The target is a prebacteriocin from Alkalibacterium: MNKSEQNQLIDLMSTAYSDPEVKTDGQMHQLLFDYAKQLSEGHNGRPICVGLSKEIGYFSLRNNMNTPQSLIELHNFVSPVQLSYGERMSATWWPGGG

The starting binder is a nanobody, numbered sequentially rather than by an antibody scheme: QVQLVESGGGLVQAGGSLRLSCAASGFTSSILFMAWFRRAPGKEREFVAAIFSVGDDTFYTDSVKGRFTISRDHAKNTVSLQMNSLRPEDTAVYYCATLPGYNMKNYWGQGTRVTVSA

All structures and binding effects here are computed, not measured, and may be mistaken.

## Round 1: Phe52Ser and Tyr102Asp

The binder's Phe52, in CDR2, lies against target Lys54, Gly57, Tyr58 and Leu61, while its Tyr102, in CDR3, rests on target Asn76. Does binding survive Phe52Ser and Tyr102Asp intact?

No, it is predicted to weaken. No reliable pose emerges; losing aromatic surface is a plausible cause, but either substitution could be responsible.

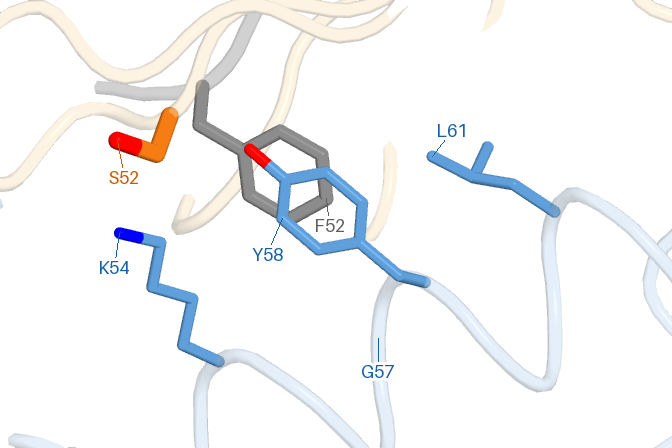
Phe52Ser, with the old side chain gray, the new one orange, and target Lys54, Gly57, Tyr58 and Leu61 blue. Each close-up shows one of several predicted models, with close polar atoms joined by dashes; the text follows the consensus of the predictions, so the two can differ.

## Round 2: Leu32Val and Asn106Ser

Binder Leu32 grazes target Ser53, Gly57 and His75; binder Asn106 touches target Met65 and hydrogen-bonds to its backbone. Does the variant with Leu32Val and Asn106Ser bind more tightly than the running best?

No, predicted binding is essentially unchanged, and neither substitution is kept. Val32 stays peripheral and Ser106 still touches target Met65. The hydrogen bond and some contacts elsewhere disappear, suggesting they contribute little.

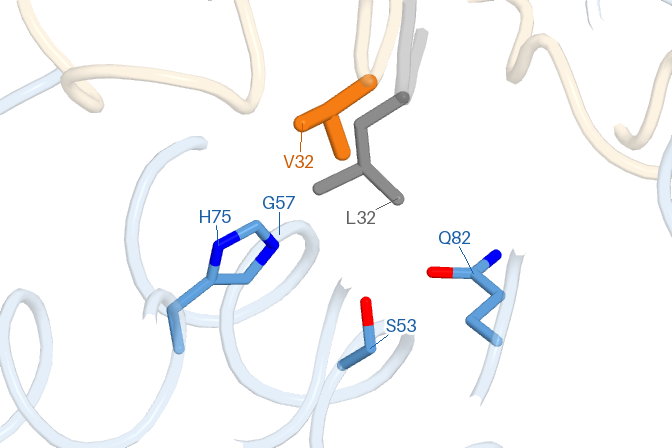
Leu32Val beside target Ser53, Gly57, His75 and Gln82.

## Round 3: Phe52Ile

Would Phe52Ile, which replaces the binder's ring over target Lys54, Gly57, Tyr58 and Leu61, disrupt binding?

Yes, modelled binding suffers. There is no trustworthy pose to inspect, but hydrophobicity alone seems insufficient: a branched side chain probably cannot cover this helix as a flat ring does.

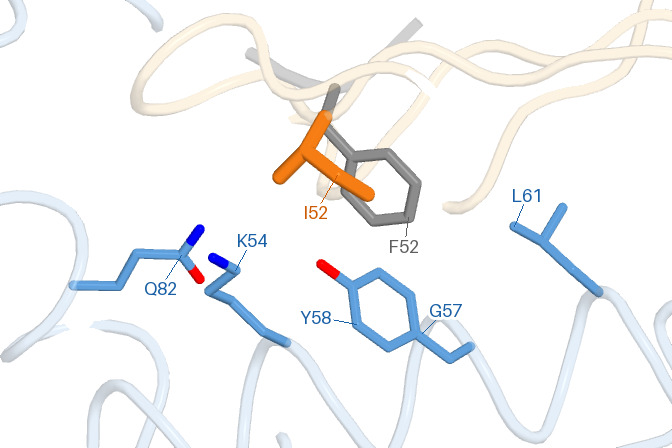
Phe52Ile beside target Lys54, Gly57, Tyr58 and Leu61.

## Round 4: Phe52Ser and Met104Leu

Binder Met104 nestles among target Ile56, Ile72 and His75, while binder Phe52 covers the helix around target Tyr58. How do Phe52Ser and Met104Leu together alter the interaction?

The computed interaction is diminished. The binder cannot be placed with confidence, and although the missing ring is again a suspect, this pair cannot separate the two effects.

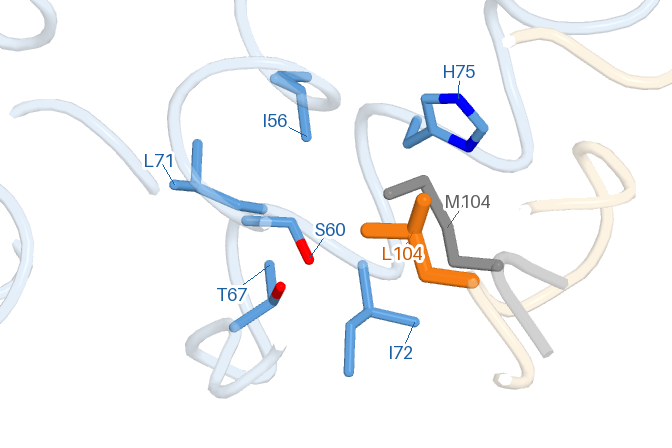
Met104Leu among target Ile56, Thr67, Ile72 and His75.

## Round 5: Leu99Phe

Leu99, in the binder's CDR3, leans on target Met65. If the Leu99Phe variant were built, would it beat the running best?

Probably not; they are predicted to be even, so leucine stays. The ring adds target Ile56 and His75, but binder Met104 loses Ile56 and binder Asn103 loses its hydrogen bonds to target Asn76. Gains and losses may cancel.

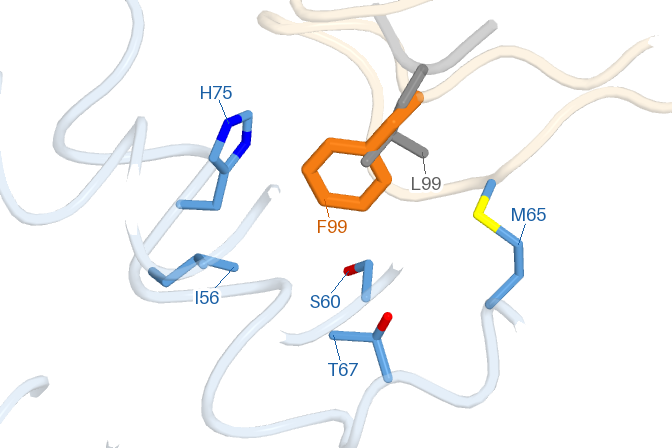
Leu99Phe near target Ile56, Met65 and His75.

## Round 6: Asn103Thr

Binder Asn103 hydrogen-bonds to target Asn76 through both backbone and side chain. Does binding survive Asn103Thr intact?

Yes, it is expected to hold, though with no gain to carry forward. Threonine only brushes target Asn76. Perhaps those bonds are worth little because water can satisfy the same groups.

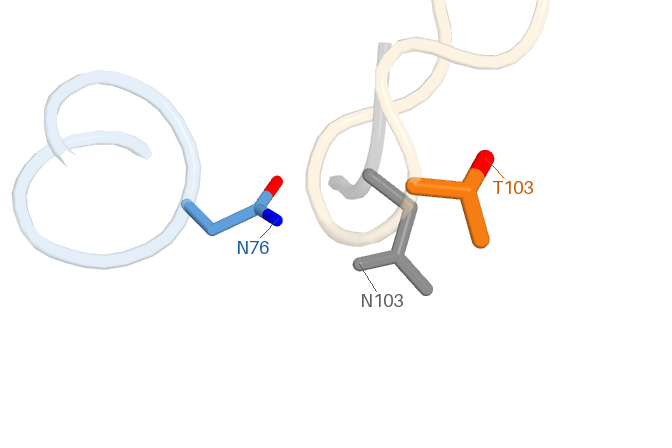
Asn103Thr beside target Asn76.

## Round 7: Ala35Phe

Binder Ala35 just reaches target Leu61. Does the Ala35Phe variant bind more tightly than the running best?

No; predicted binding is weaker. Without a dependable pose the reason is uncertain, but a site that holds a methyl group may have no room for a ring.

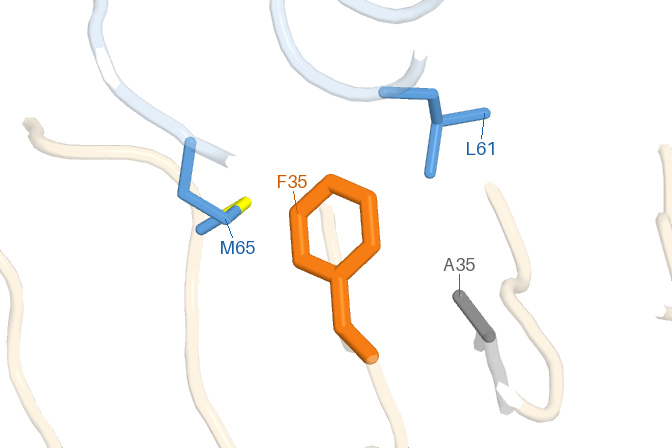
Ala35Phe near target Leu61 and Met65.

## Round 8: Phe33Val and Met104His

Binder Phe33 presses on target Gly57, Leu61 and Met65, and binder Met104 on target Ile56, Ile72 and His75. Would Phe33Val with Met104His disrupt binding?

Yes, the prediction is for poorer binding, with no settled pose. Valine may leave a gap, histidine may be too polar for the target's isoleucines, or both.

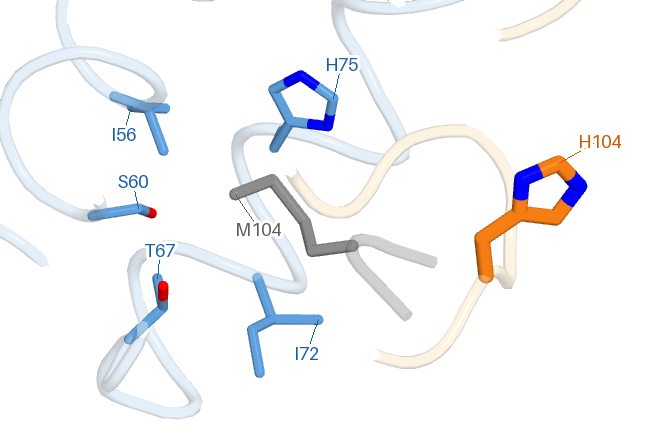
Met104His, laid onto the earlier design's pose, among target Ile56, Ile72 and His75.

## Round 9: Phe52Val and Val54Tyr

Binder Val54 skims target Lys54, part of the patch that binder Phe52 covers. How do Phe52Val and Val54Tyr alter the interaction?

The modelled interaction is diminished, and its geometry is uncertain. A ring two positions along apparently does not replace the one removed, and could be a burden itself.

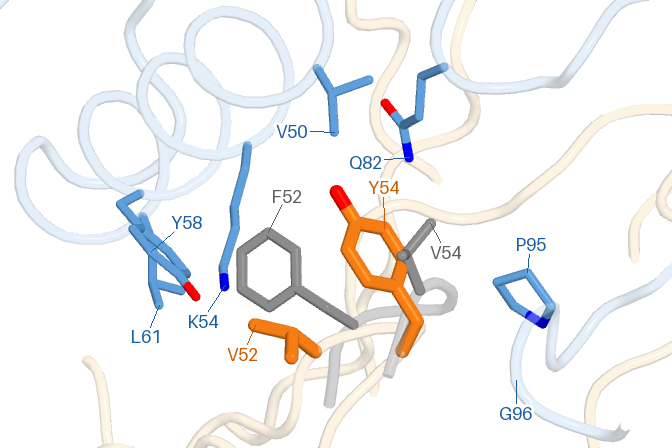
Phe52Val and Val54Tyr near target Lys54, Tyr58, Leu61 and Gln82.

## Round 10: Tyr102Trp

Binder Tyr102 rests on target Asn76. Assuming Tyr102Trp were built, would it outdo the running best?

Probably not; the prediction is a tie, and the starting design stands. Tryptophan only grazes target His75 and Asn76, so its extra surface seems to go unused.

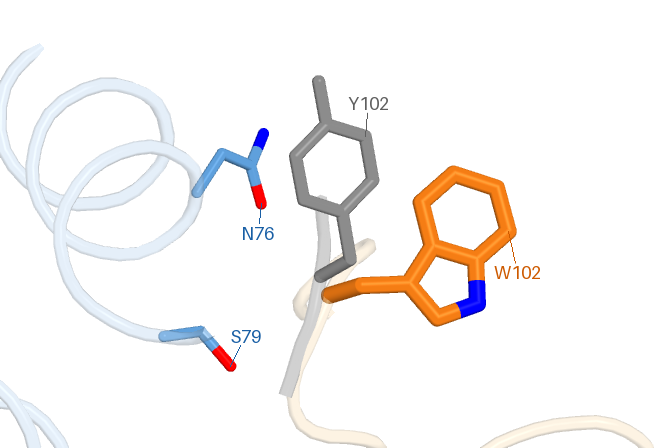
Tyr102Trp beside target Asn76 and Ser79.

## Round 11: Ser30Val and Phe52Leu

Binder Ser30 lightly touches target Leu83, and binder Phe52 spans the helix from target Lys54 to Leu61. Does binding survive Ser30Val and Phe52Leu intact?

No, it is expected to weaken, and no clear pose results. Leucine may be another poor stand-in for the ring, although Ser30Val could share the blame.

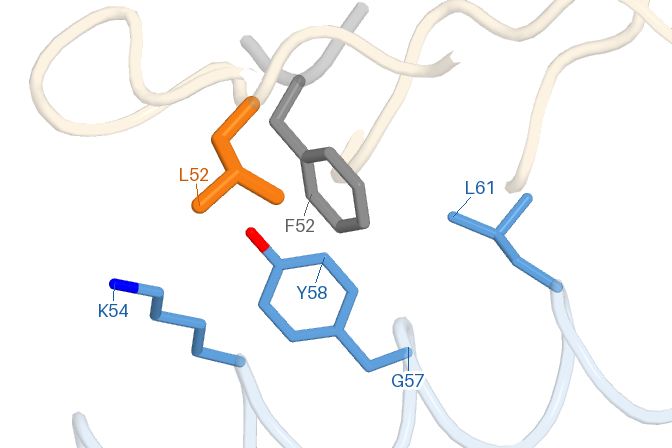
Phe52Leu beside target Lys54, Gly57, Tyr58 and Leu61.

## Round 12: Met104Leu

Binder Met104 contacts target Ile56, Ile72 and His75. With Met104Leu alone, does the binder hold on more tightly than the running best?

Yes, it is predicted to bind more tightly and becomes the running best. Leucine keeps target Ile72 and His75 and trades Ile56 for Thr67. Being less flexible than methionine, it may settle there at lower cost. The loss in round 4 now points to Phe52Ser.

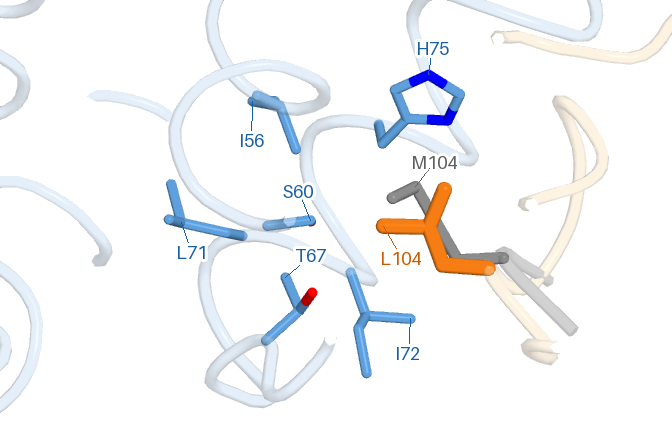
Met104Leu among target Ile56, Thr67, Ile72 and His75.

## Round 13: Ser29Asp

Ser29, in the binder's CDR1, has no steady contact with the target. Would Ser29Asp disrupt binding?

No, computed binding looks undisturbed, and the running best is unchanged. Aspartate finds no lasting partner either, so its charge probably remains in water.

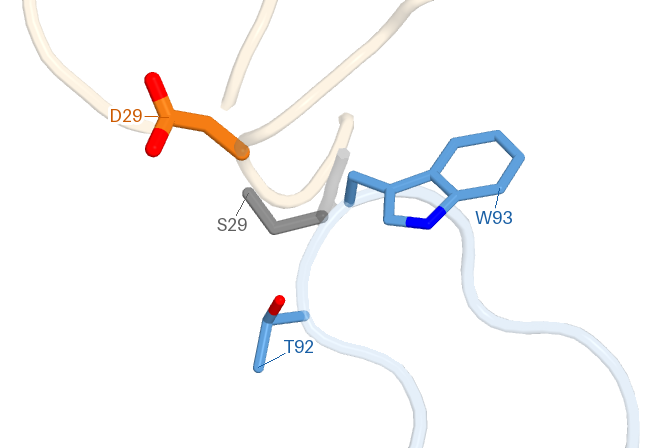
Ser29Asp with target Thr92 and Trp93.

## Round 14: Phe52Met and Thr98Val

Binder Phe52 now covers target Gly57, Tyr58 and Leu61, while binder Thr98 scarcely reaches target Met65. What do Phe52Met and Thr98Val do to the interaction?

They are predicted to diminish it greatly, leaving no credible pose. Losing the ring may hurt, and removing threonine's hydroxyl may unsettle the base of CDR3, but their shares are unknown.

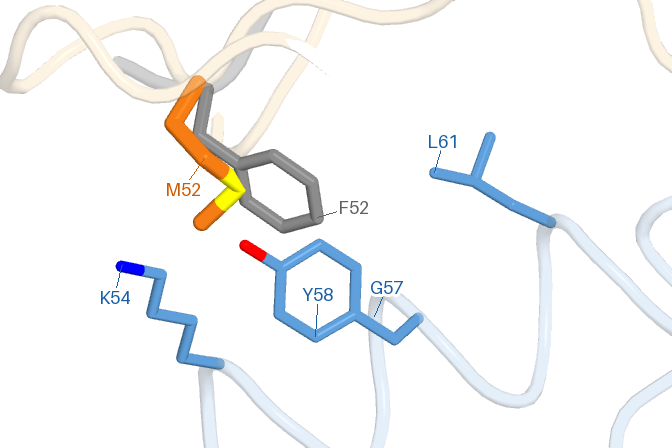
Phe52Met, laid onto the earlier design's pose, beside target Gly57, Tyr58 and Leu61.

## Round 15: Ser29Asp and Phe33Tyr

Binder Ser29 still lacks a partner, and binder Phe33 sits on target Gly57, Leu61 and Met65. If a variant with Ser29Asp and Phe33Tyr were built, would it beat the running best?

Most likely, yes: predicted binding improves, and both are carried forward. Tyr33 lies against target Lys54, Gly57, Tyr58 and Leu61 and hydrogen-bonds to the Lys54 backbone, while neighbouring contacts rearrange. Binder Asp29 merely brushes target Trp94 and made no difference alone, so the likelier source is tyrosine, which keeps the ring and adds a polar anchor.

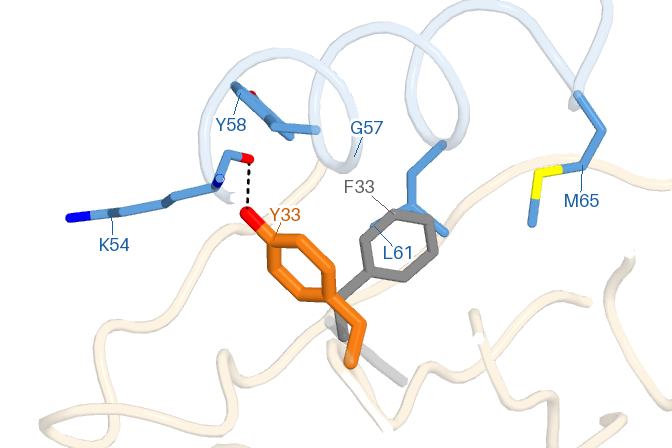
Phe33Tyr beside target Lys54, Gly57, Tyr58, Leu61 and Met65.

## Round 16: Thr28Ile and Asn106Ile

Binder Thr28 grazes target Gly96, and binder Asn106 rests on target Met65. Does binding survive Thr28Ile and Asn106Ile intact?

Yes, and it is predicted to improve, giving a new running best. Ile28 meets target Trp94, Ile106 stays on target Met65, and binder Leu104 gains target Ile56. Both isoleucines offer nonpolar surface to nonpolar partners, a plausible benefit, but neither can be credited alone.

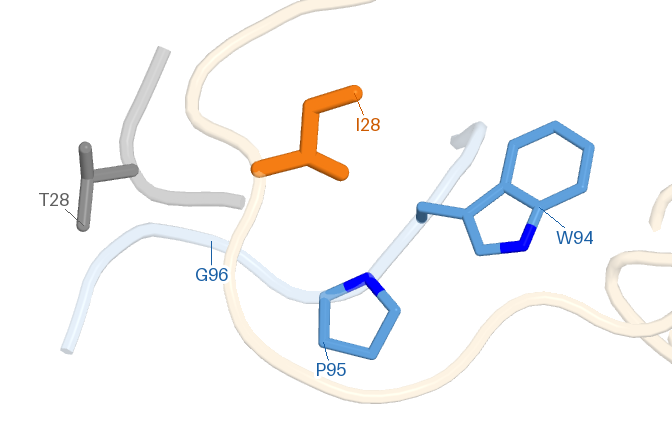
Thr28Ile near target Trp94, Pro95 and Gly96.

## Round 17: Ile28Val

Binder Ile28 lies against target Trp94. Does the Ile28Val variant bind more tightly than the running best?

No, modelled binding is essentially unchanged, and isoleucine is retained. Valine reaches the same tryptophan, so the extra carbon appears dispensable.

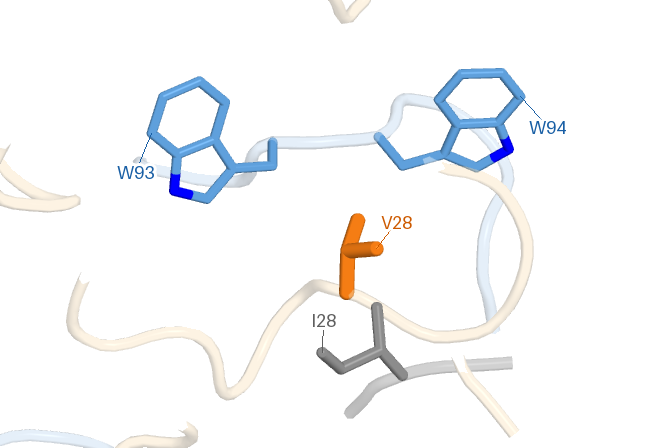
Ile28Val, with the old binder laid onto the new pose, beside target Trp93 and Trp94.

## Round 18: Asn103Tyr

Binder Asn103 now makes only glancing contact with target His75. Would Asn103Tyr disrupt binding?

No, predicted binding looks undisturbed, and the substitution is not adopted. Tyrosine touches that histidine just as faintly. As in round 6, this side chain seems to matter little.

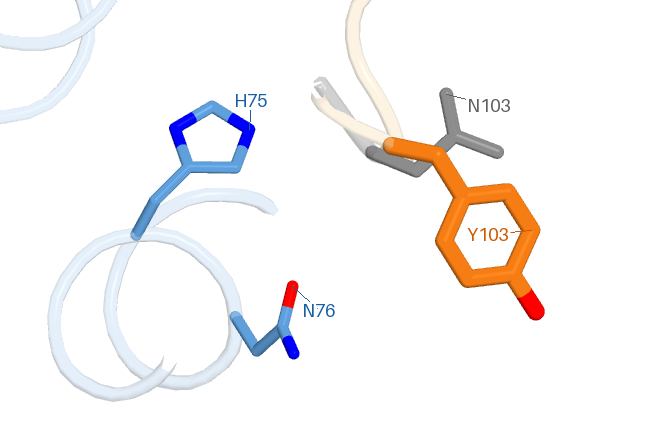
Asn103Tyr near target His75 and Asn76.

## Round 19: Ile106Ala

Binder Ile106 leans on target Met65. How does Ile106Ala alter the interaction?

It leaves the computed strength about the same, so the running best keeps isoleucine. Alanine hardly reaches the methionine, and binder Met34 loses target Trp93. This hints that position 28 mattered more in round 16, although the pose also shifts, which clouds the comparison.

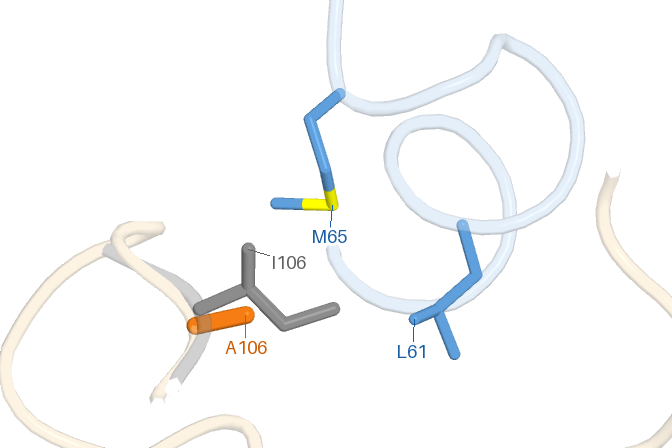
Ile106Ala near target Leu61 and Met65.

## What does this target want?

The best design overall carries Thr28Ile, Ser29Asp, Phe33Tyr, Met104Leu and Asn106Ile: QVQLVESGGGLVQAGGSLRLSCAASGFIDSILYMAWFRRAPGKEREFVAAIFSVGDDTFYTDSVKGRFTISRDHAKNTVSLQMNSLRPEDTAVYYCATLPGYNLKIYWGQGTRVTVSA

It is predicted to bind far better than the start, with moderate confidence in the modelled interface.

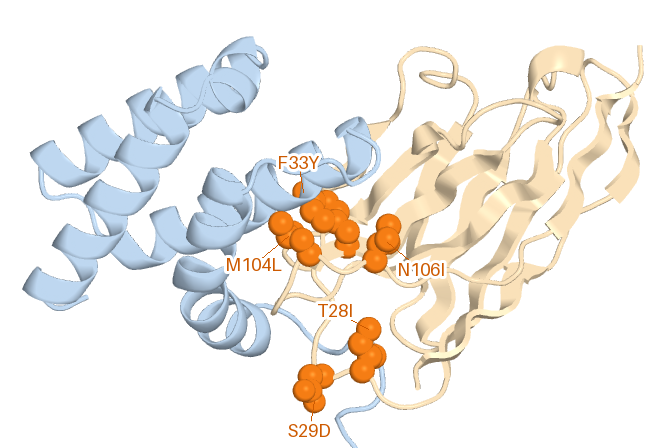
The final complex, with the target pale blue, the binder pale orange and the side chains that differ from the start as orange spheres.

The predictions favor aromatic rings against the target helix from Lys54 to Leu61: tyrosine at binder position 33, where it can also bond to the backbone, and phenylalanine at 52. Every variant lacking Phe52 fares worse, though only isoleucine is tested alone, and in the final pose that ring packs only against target Lys54.

They also favor leucine at binder position 104, among target Ile56, Thr67, Ile72 and His75, and probably isoleucine or valine at binder position 28, against target Trp94.

Binder positions 29, 32, 99, 102, 103 and 106 each tolerate at least one substitution, and larger rings at 99, 102 and 103 bring no predicted gain. What the predictions discourage is a bulky ring at 35, giving up the ring at 52, and pairing a smaller side chain at 33 with a polar one at 104.